Engineer: The surface this antibody Fv covers spans loops, strands and the end of a helix on its target, a Gfo/Idh/MocA-like oxidoreductase N-terminal domain-containing protein from a Chloroflexota bacterium.

The target is: MSVKHQPPPPGSKNRAQLRIAVVGTGLLGERHARFWGQQDDVDLVGLIDLDIQRAANAAERLAGAFGIPRPPVFTSLDGLLESSGADAVSVATPDFAHRDPVVRALEAGLHVLVEKPLAMTTDDAKAMTDAARRAGRSLMVNHSM

The starting design is: VH: EVQLVESGGGLVQPGKSLKLSCEASGFIFSDYGFHWVRQAPGRGLESVAYINRFGTFKKYADAVKGRFTVSRDNAKNLLFLQMNILKSEDTAMYYCARDDKNFAYWGQGTMVTVSS VL: DIQMTQSPSSLPASLGDRVTINCQASQDLGDRINWYQQKPGKAPKLLIYYADYLEDGVPSRFSGSGSGRDSSFTISSLESEDIGSYYCQQRFKFPLTFGPGTKLEIK

The two are predicted to dock like this:
């Protein structure tokens, strides 16, 4: 009878660490967090959700089911910035709720990846792209499936 | 081979300034953040400062806020710690360390002694 | 700042002993804890990262466990080369704080 606890593969020479947090921890956000947490060159530095219990549950599932070191959880971007900060955020809130987290992250000097569509209205899309321009930061829309 | 080499330590009087350097080689410097960590003689390790890969996010221990500034020159592969208004409690070996997933690469340290 | 404590502060032990060092944090760290060995006059050497992953080149007699506020570090069978000081470190929140250290000595 065998136990299937395997150590993670050794890191490839402790590669550069892009510090990424995920905003929104529903099904999509948890997939983003799993994807990032499995990358050798990424440090998953936070999960952000207004519902702290949802973020905590997602963090526990990442650690328990996928062997990803359990990320810290926050109710807000400000909480993360006061703690560790980040290089970038992955925004996986519902489509109608992209604007506020994207704009606040860009204004805080973070790069942003957001799932398509960028926004549900032209006004929101303009606010987000204007914030990226003012901050001199990247706003990337994920189109891949 | 990853190498980090600190320099700029020495004996200095209280209230004076000193600037430490850390020269990096064997990796792409601009891909990483860095830490300064110190250890007073016979004491434990204490984190001092952090700077991200872009130089846009910096953090300091409470004991050094307002007195120390971390900076970097990505073109020259140099990390710096400007230490102002030095106090006797700043006496320590100062290490630079690369911010990576394992936190595995440290320099050999440079000694700073603050004494009248 | 996150407070880190270690016990014991000094640990005399015999060759071949199983040695355990404990670390406690003032808040939940998840798995964001490292363990280091330091020899006199040398920089710290990483042994364990993310609570229980062994760094490359570190002997398998070293291990880590725990999460949240409590973690531990174990040497399954003490060897003479294991003499030195051991530190836990949280990597959860800046400033990254260390435990006060445990000095491991051969009786």
């Amino acid at each position: 009878m065998s136990v299937k606890h395997q150590p993670p593969p050794p890191g490839s020479k402790n590669r550069a660490q892009l510090r990424i947090a995920v905003v929104g921890t529903g099904l999509l956000g948890e997939r983003h967090a799993r994807f990032w947490g499995q990358q050798d060159d990424v440090d998953l530095v936070g999960l952000i959700d207004l519902d702290i219990q949802r973020a905590a549950n997602a963090a526990e599932r990442l650690a328990g089911a996928f062997g990803i070191p359990r990320p810290p959880v926050f109710t807000s971007l400000d909480g993360l910035l006061e703690s560790s900060g980040a290089d970038a955020v992955s925004v996986a809130t519902p489509d109608f709720a992209h604007r506020d987290p994207v704009v606040r992250a860009l204004e805080a000097g973070l790069h942003v990846l957001v799932e398509k569509p960028l926004a549900m209205t032209t006004d929101d899309a303009k606010a987000m792209t204007d914030a990226a321009r003012r901050a001199g930061r990247s706003l990337m829309v994920n189109h891949s499936m | 081979e990853v190498q980090l080499v600190e320099s700029g330590g020495g004996l200095v009087q209280p209230g004076k300034s000193l600037k430490l350097s850390c020269e990096a080689s064997g990796f792409i410097f601009s891909d990483y953040g860095f830490h300064w960590v110190r250890q007073a003689p016979g004491r434990g390790l204490e984190s001092v400062a952090y700077i991200n890969r872009f130089g846009t996010f910096k953090k300091y221990a409470d004991a050094v806020k307002g007195r120390f500034t971390v900076s970097r020159d990505n073109a020259k592969n140099l990390l710096f710690l400007q230490m102002n208004i030095l106090k006797s409690e700043d006496t320590a070996m100062y290490y630079c360390a690369r911010d990576d997933k394992n936190f595995a690469y440290w320099g050999q340290g440079t000694m700073v002694t603050v004494s009248s | 700042d996150i407070q880190m404590t270690q016990s014991p502060s000094s640990l005399p032990a015999s060759l071949g002993d199983r040695v355990t060092i404990n670390c406690q944090a003032s808040q939940d760290l998840g798995d964001r804890i490292n363990w280091y060995q330091q020899k006199p006059g040398k920089a710290p050497k990483l042994l364990i990262y993310y609570a229980d992953y062994l760094e490359d080149g570190v002997p398998s007699r070293f291990s880590g466990s725990g999460s949240g506020r409590d973690s531990s570090f174990t040497i399954s069978s003490l060897e003479s080369e294991d003499i030195g000081s051991y530190y836990c470190q949280q990597r959860f929140k800046f400033p990254l704080t260390f435990g006060p250290g445990t000095k491991l000595e051969i009786k």

Analyst: All structures and binding effects here are computed, not measured. Numbering runs sequentially along each chain. Binder residues are marked heavy or light, and the others belong to the target.

Engineer: True or false: compared with the starting design, light D28E changes predicted binding very little.

Analyst: True. In CDR-L1, the aspartate forms a salt bridge with target R70, while the longer glutamate finds no lasting partner. That bridge seems to contribute little, and the starting design stays.

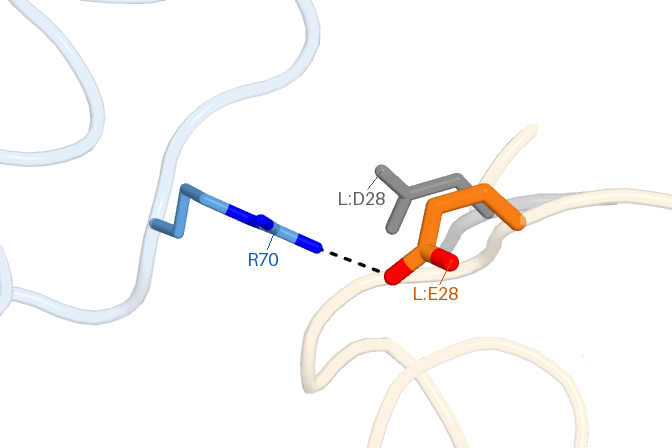
Light D28E beside target R70, with the old side chain gray, the new one orange and the target's residues blue. Only one of the repeated predictions is pictured each time, with dashes for its possible hydrogen bonds; a bond that most other predictions lack is treated as absent in the text.

Engineer: Is the heavy Y32I candidate predicted to be a stronger or weaker binder?

Analyst: Weaker. The CDR-H1 tyrosine lies against target R15 and A16 and hydrogen-bonds to the backbone of N14 and A16. Isoleucine yields no reliable pose, perhaps because it lacks both ring and hydroxyl.

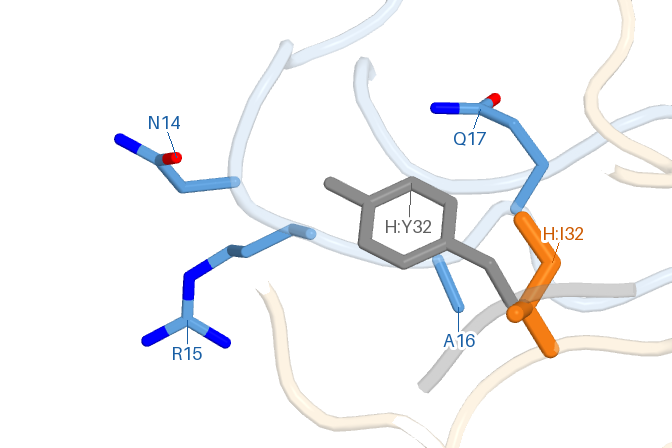
Heavy Y32I with target N14, R15, A16 and Q17.

Engineer: Is predicted binding gained or reduced with light L96Y?

Analyst: Gained, so it is carried forward. The CDR-L3 leucine makes no consistent contact, whereas tyrosine hydrogen-bonds to target R19, a plausible benefit of its reach and polar tip. Heavy Y50 also settles against R19, and light D31 and light D52 pair with target K4, although light Y53 leaves P8.

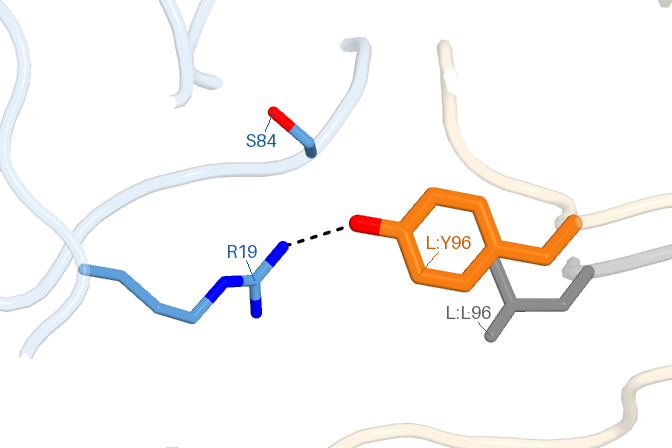
Light L96Y with target R19 and S84.

Engineer: True or false: against the best design so far, heavy R53M hardly changes modelled binding.

Analyst: False; it deteriorates sharply. This CDR-H2 arginine bridges to target D87, hydrogen-bonds to the Q17 backbone and rests on L18. Methionine cannot reproduce those polar bonds, which may be why its pose is uncertain.

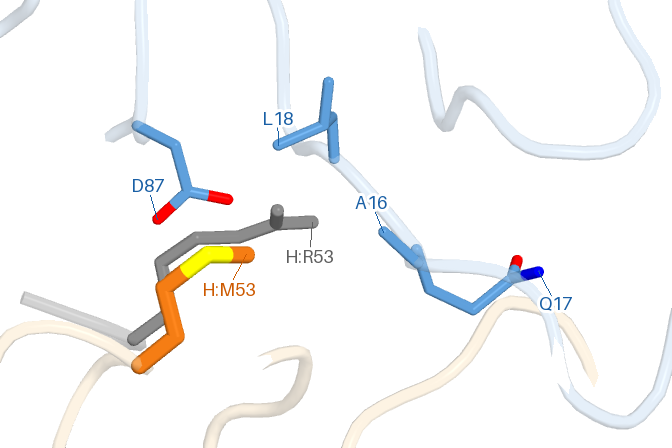
Heavy R53M with target A16, Q17, L18 and D87.

Engineer: Should we expect heavy F57I to bind more strongly or more weakly?

Analyst: Far more weakly. The CDR-H2 phenylalanine covers target L81 and G85, and the isoleucine candidate cannot be placed with confidence. Being hydrophobic is apparently not enough here.

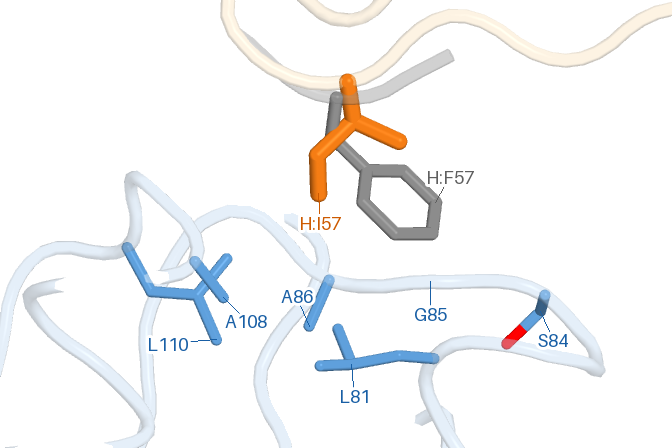
Heavy F57I with target L81, S84 and G85.

Engineer: Does light F92Y raise or lower predicted binding?

Analyst: Neither; it's about unchanged. Both rings touch target P72 from CDR-L3, though tyrosine gives up P71. Light R32 gains contact with P72, while light-chain bonds to K4 and H5 disappear. The hydroxyl adds no bond, and phenylalanine stays.

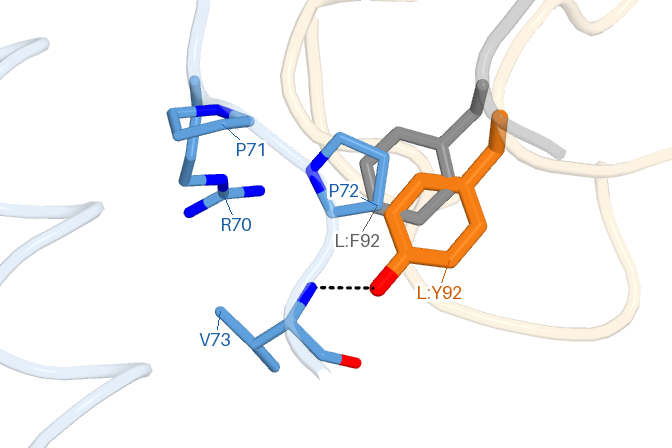
Light F92Y with target R70, P71, P72 and V73.

Engineer: True or false: heavy F57R makes little difference to computed binding.

Analyst: False; it falls steeply. Arginine puts a charge where the ring meets target L81 and G85, and no dependable pose emerges. Taken with isoleucine, this suggests the patch prefers a flat aromatic face.

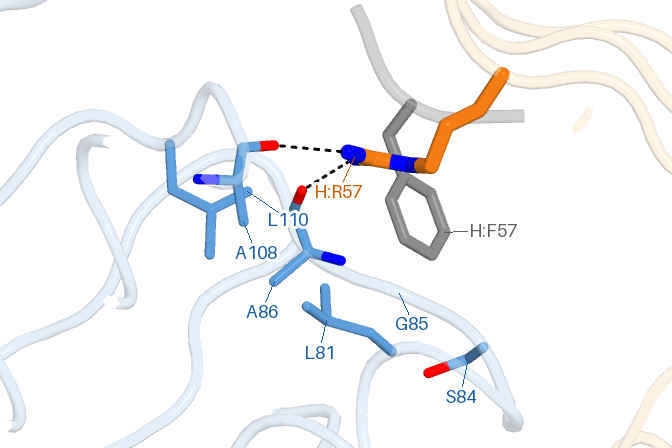
Heavy F57R with target L81, S84 and G85.

Engineer: Is heavy F54Y modelled as stronger or weaker than the best design so far?

Analyst: Weaker. The CDR-H2 ring still lies against target D87, H111 and R137, and even adds a hydrogen bond to H111. Light-chain bonds to K4 and H5 are lost, but light F92Y loses those harmlessly, so the contacts leave this unexplained.

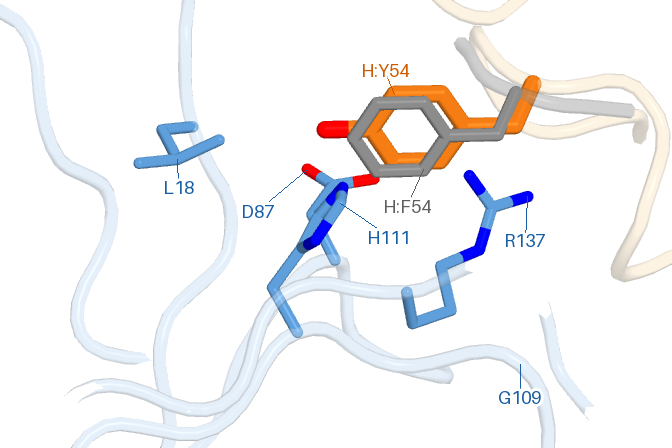
Heavy F54Y with target D87, H111 and R137.

Engineer: Is binding expected to be gained or reduced with light Y50F?

Analyst: Neither, and tyrosine stays. Either ring in CDR-L2 rests on target P69, so the hydroxyl looks dispensable. Light R32 picks up P72, while light D52 releases K4 and light Y53 loses its bond to H5.

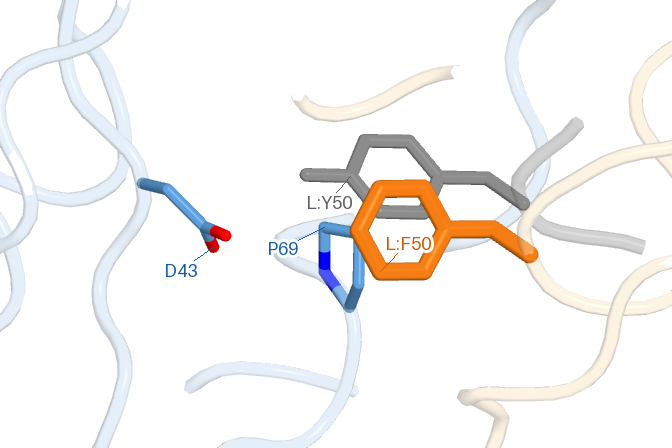
Light Y50F with target D43 and P69.

Engineer: True or false: heavy G26S leaves predicted binding much the same.

Analyst: True, and it isn't kept. The CDR-H1 glycine has no regular contact, and serine only grazes target N14. Heavy K101 gains a hydrogen bond to the Q39 backbone without evident benefit.

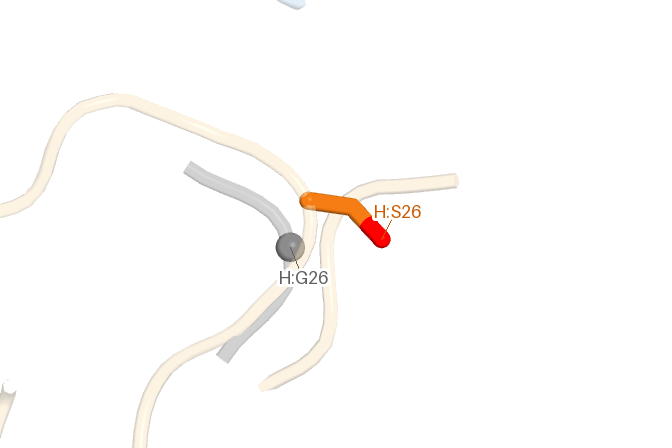
Heavy G26S, with no target residue near enough to draw.

Engineer: Is the light Y53K candidate a stronger or weaker binder in the predictions?

Analyst: Stronger, and the replacement joins light L96Y. The CDR-L2 tyrosine lies along target K4 through P7, while lysine holds nothing steadily, and both salt bridges to K4 go. However, heavy Y32 gains a hydrogen bond to N14, heavy K101 bonds backbone to backbone with R15, and light R91 no longer sits near the like charge of R19. The benefit may therefore be indirect.

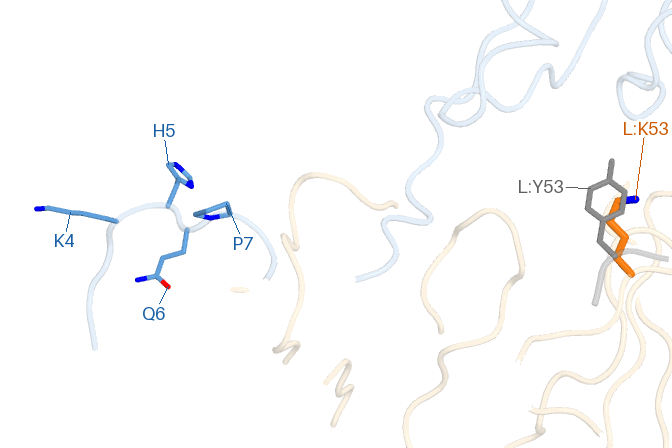
Light Y53K with target K4, H5, Q6 and P7.

Engineer: Is modelled binding gained or reduced with heavy Y50N?

Analyst: Greatly reduced. The CDR-H2 tyrosine presses against target R19 and hydrogen-bonds to it; asparagine merely brushes S84. The binder shifts, making some new contacts but losing others, including the bond from heavy N52 to D87. The ring's bulk probably helps seat this loop.

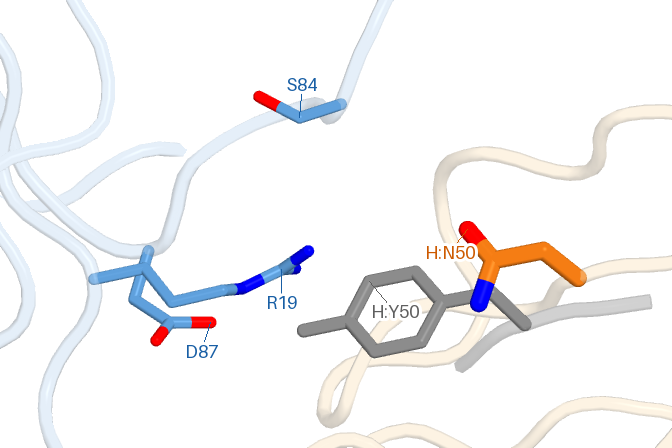
Heavy Y50N with target R19, S84 and D87.

Engineer: True or false: heavy T56M has little effect on predicted binding.

Analyst: False; it deteriorates. The CDR-H2 threonine skims target A108, G109 and R137, and methionine leans on G109. Despite gains elsewhere, heavy K101 and heavy N102 lose contacts with R15, which may account for the decline.

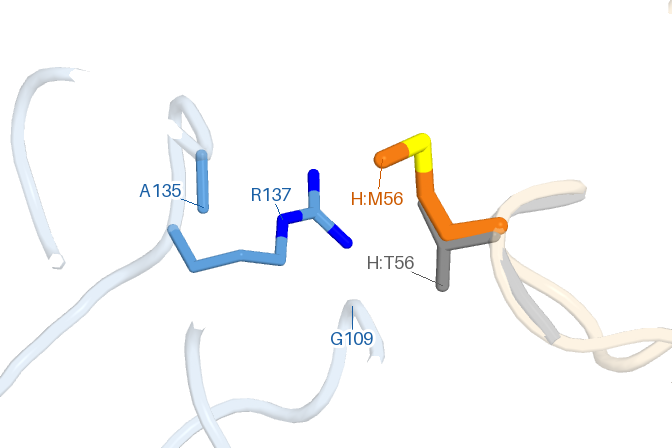
Heavy T56M with target G109, A135 and R137.

Engineer: Is light F94I computed to be stronger or weaker than the best design so far?

Analyst: Stronger, so it is kept too. The CDR-L3 phenylalanine scarcely reaches target S83 and S84, whereas isoleucine fits against S84 and bonds to it through its own backbone. The smaller side chain may let the loop sit closer. Heavy K59 gains a bond to the S83 backbone and light F92 meets R70, although heavy Y50 and heavy D99 let go of R19.

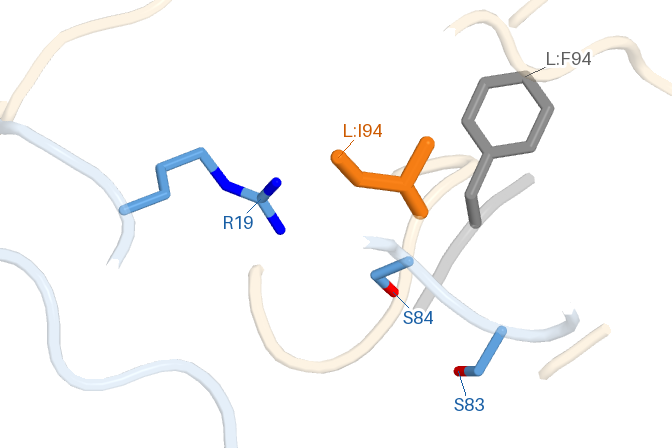
Light F94I with target R19, S83 and S84.

Engineer: Does predicted binding rise or fall with heavy D100S?

Analyst: It falls. The CDR-H3 aspartate lies against target R15; serine meets Q17 instead, and the pose moves. Some contacts form, but hydrogen bonds to N14, S83 and D87 go. A negative charge near R15 may help position the loop.

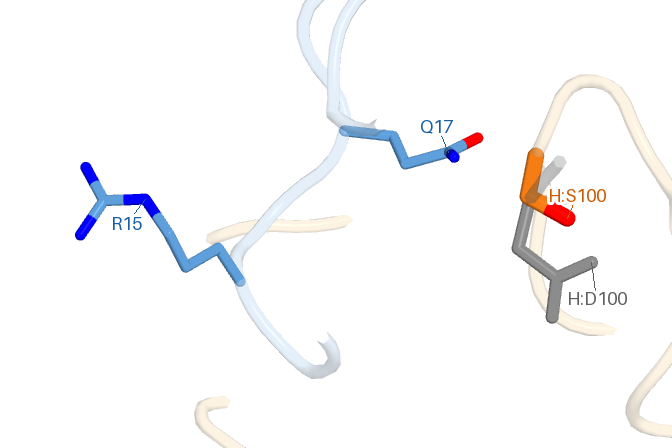
Heavy D100S with target R15 and Q17.

Engineer: True or false: light I94R barely alters expected binding.

Analyst: False; it is far weaker. Isoleucine sits against target S84, while arginine gives no trustworthy pose. As phenylalanine also trails isoleucine, a compact nonpolar side chain seems to suit this spot.

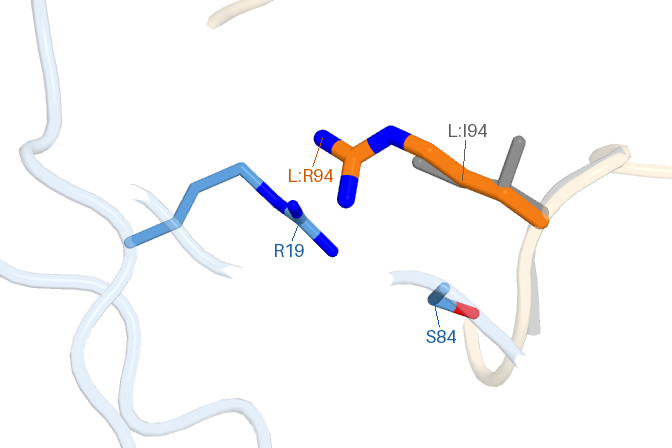
Light I94R laid onto the earlier design's pose, with target R19 and S84.

Engineer: Is light R32K a stronger or weaker binder as modelled?

Analyst: Weaker. In CDR-L1, lysine keeps the salt bridge to target D43 and the contact with P69, but loses arginine's hydrogen bonds to the backbone of L44, P69 and R70. Light D28 also loses contacts with R70. Arginine's branched head, with its several donors, probably matters beyond its charge.

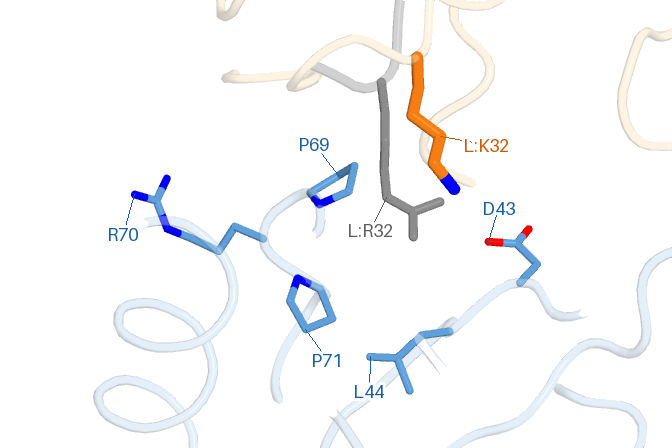
Light R32K with target D43, L44, P69 and R70.

Engineer: Which design comes out best overall?

Analyst: The one with light L96Y/Y53K/F94I, predicted to bind far better than the start, with a confidently modelled interface.

Its sequence is: VH: EVQLVESGGGLVQPGKSLKLSCEASGFIFSDYGFHWVRQAPGRGLESVAYINRFGTFKKYADAVKGRFTVSRDNAKNLLFLQMNILKSEDTAMYYCARDDKNFAYWGQGTMVTVSS VL: DIQMTQSPSSLPASLGDRVTINCQASQDLGDRINWYQQKPGKAPKLLIYYADKLEDGVPSRFSGSGSGRDSSFTISSLESEDIGSYYCQQRFKIPYTFGPGTKLEIK

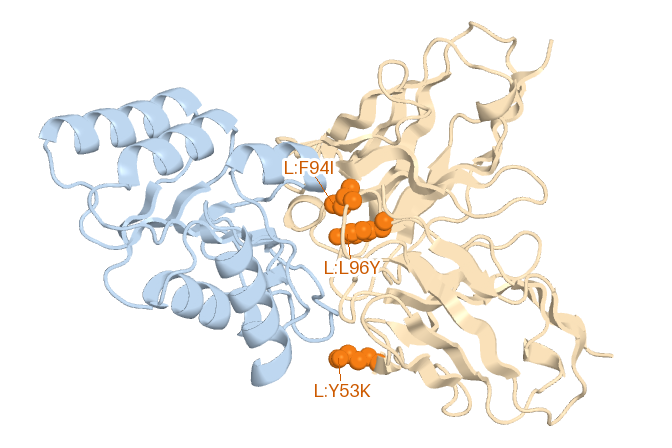
The final complex, with the target pale blue, the binder pale orange and light L96Y/Y53K/F94I as orange spheres.

Engineer: What does this target want from a binder?

Analyst: The predictions favor arginines at heavy 53 and light 32, each pairing with a target aspartate while bonding to nearby backbone. They favor tyrosine at heavy 32 and aspartate at heavy 100 beside target R15, phenylalanine at heavy 54 against H111, and phenylalanine at heavy 57 over L81 and G85. Target S84 is best met by a compact isoleucine at light 94.

They also prefer tyrosines at heavy 50 and light 96 and lysine at light 53, though none holds a steady contact in the final model, so their roles may be indirect. They argue against removing the heavy-chain rings or the two arginines, and against methionine at heavy 56 or arginine at light 94. An extra hydrogen bond alone, as heavy F54Y shows, does not ensure better predicted binding.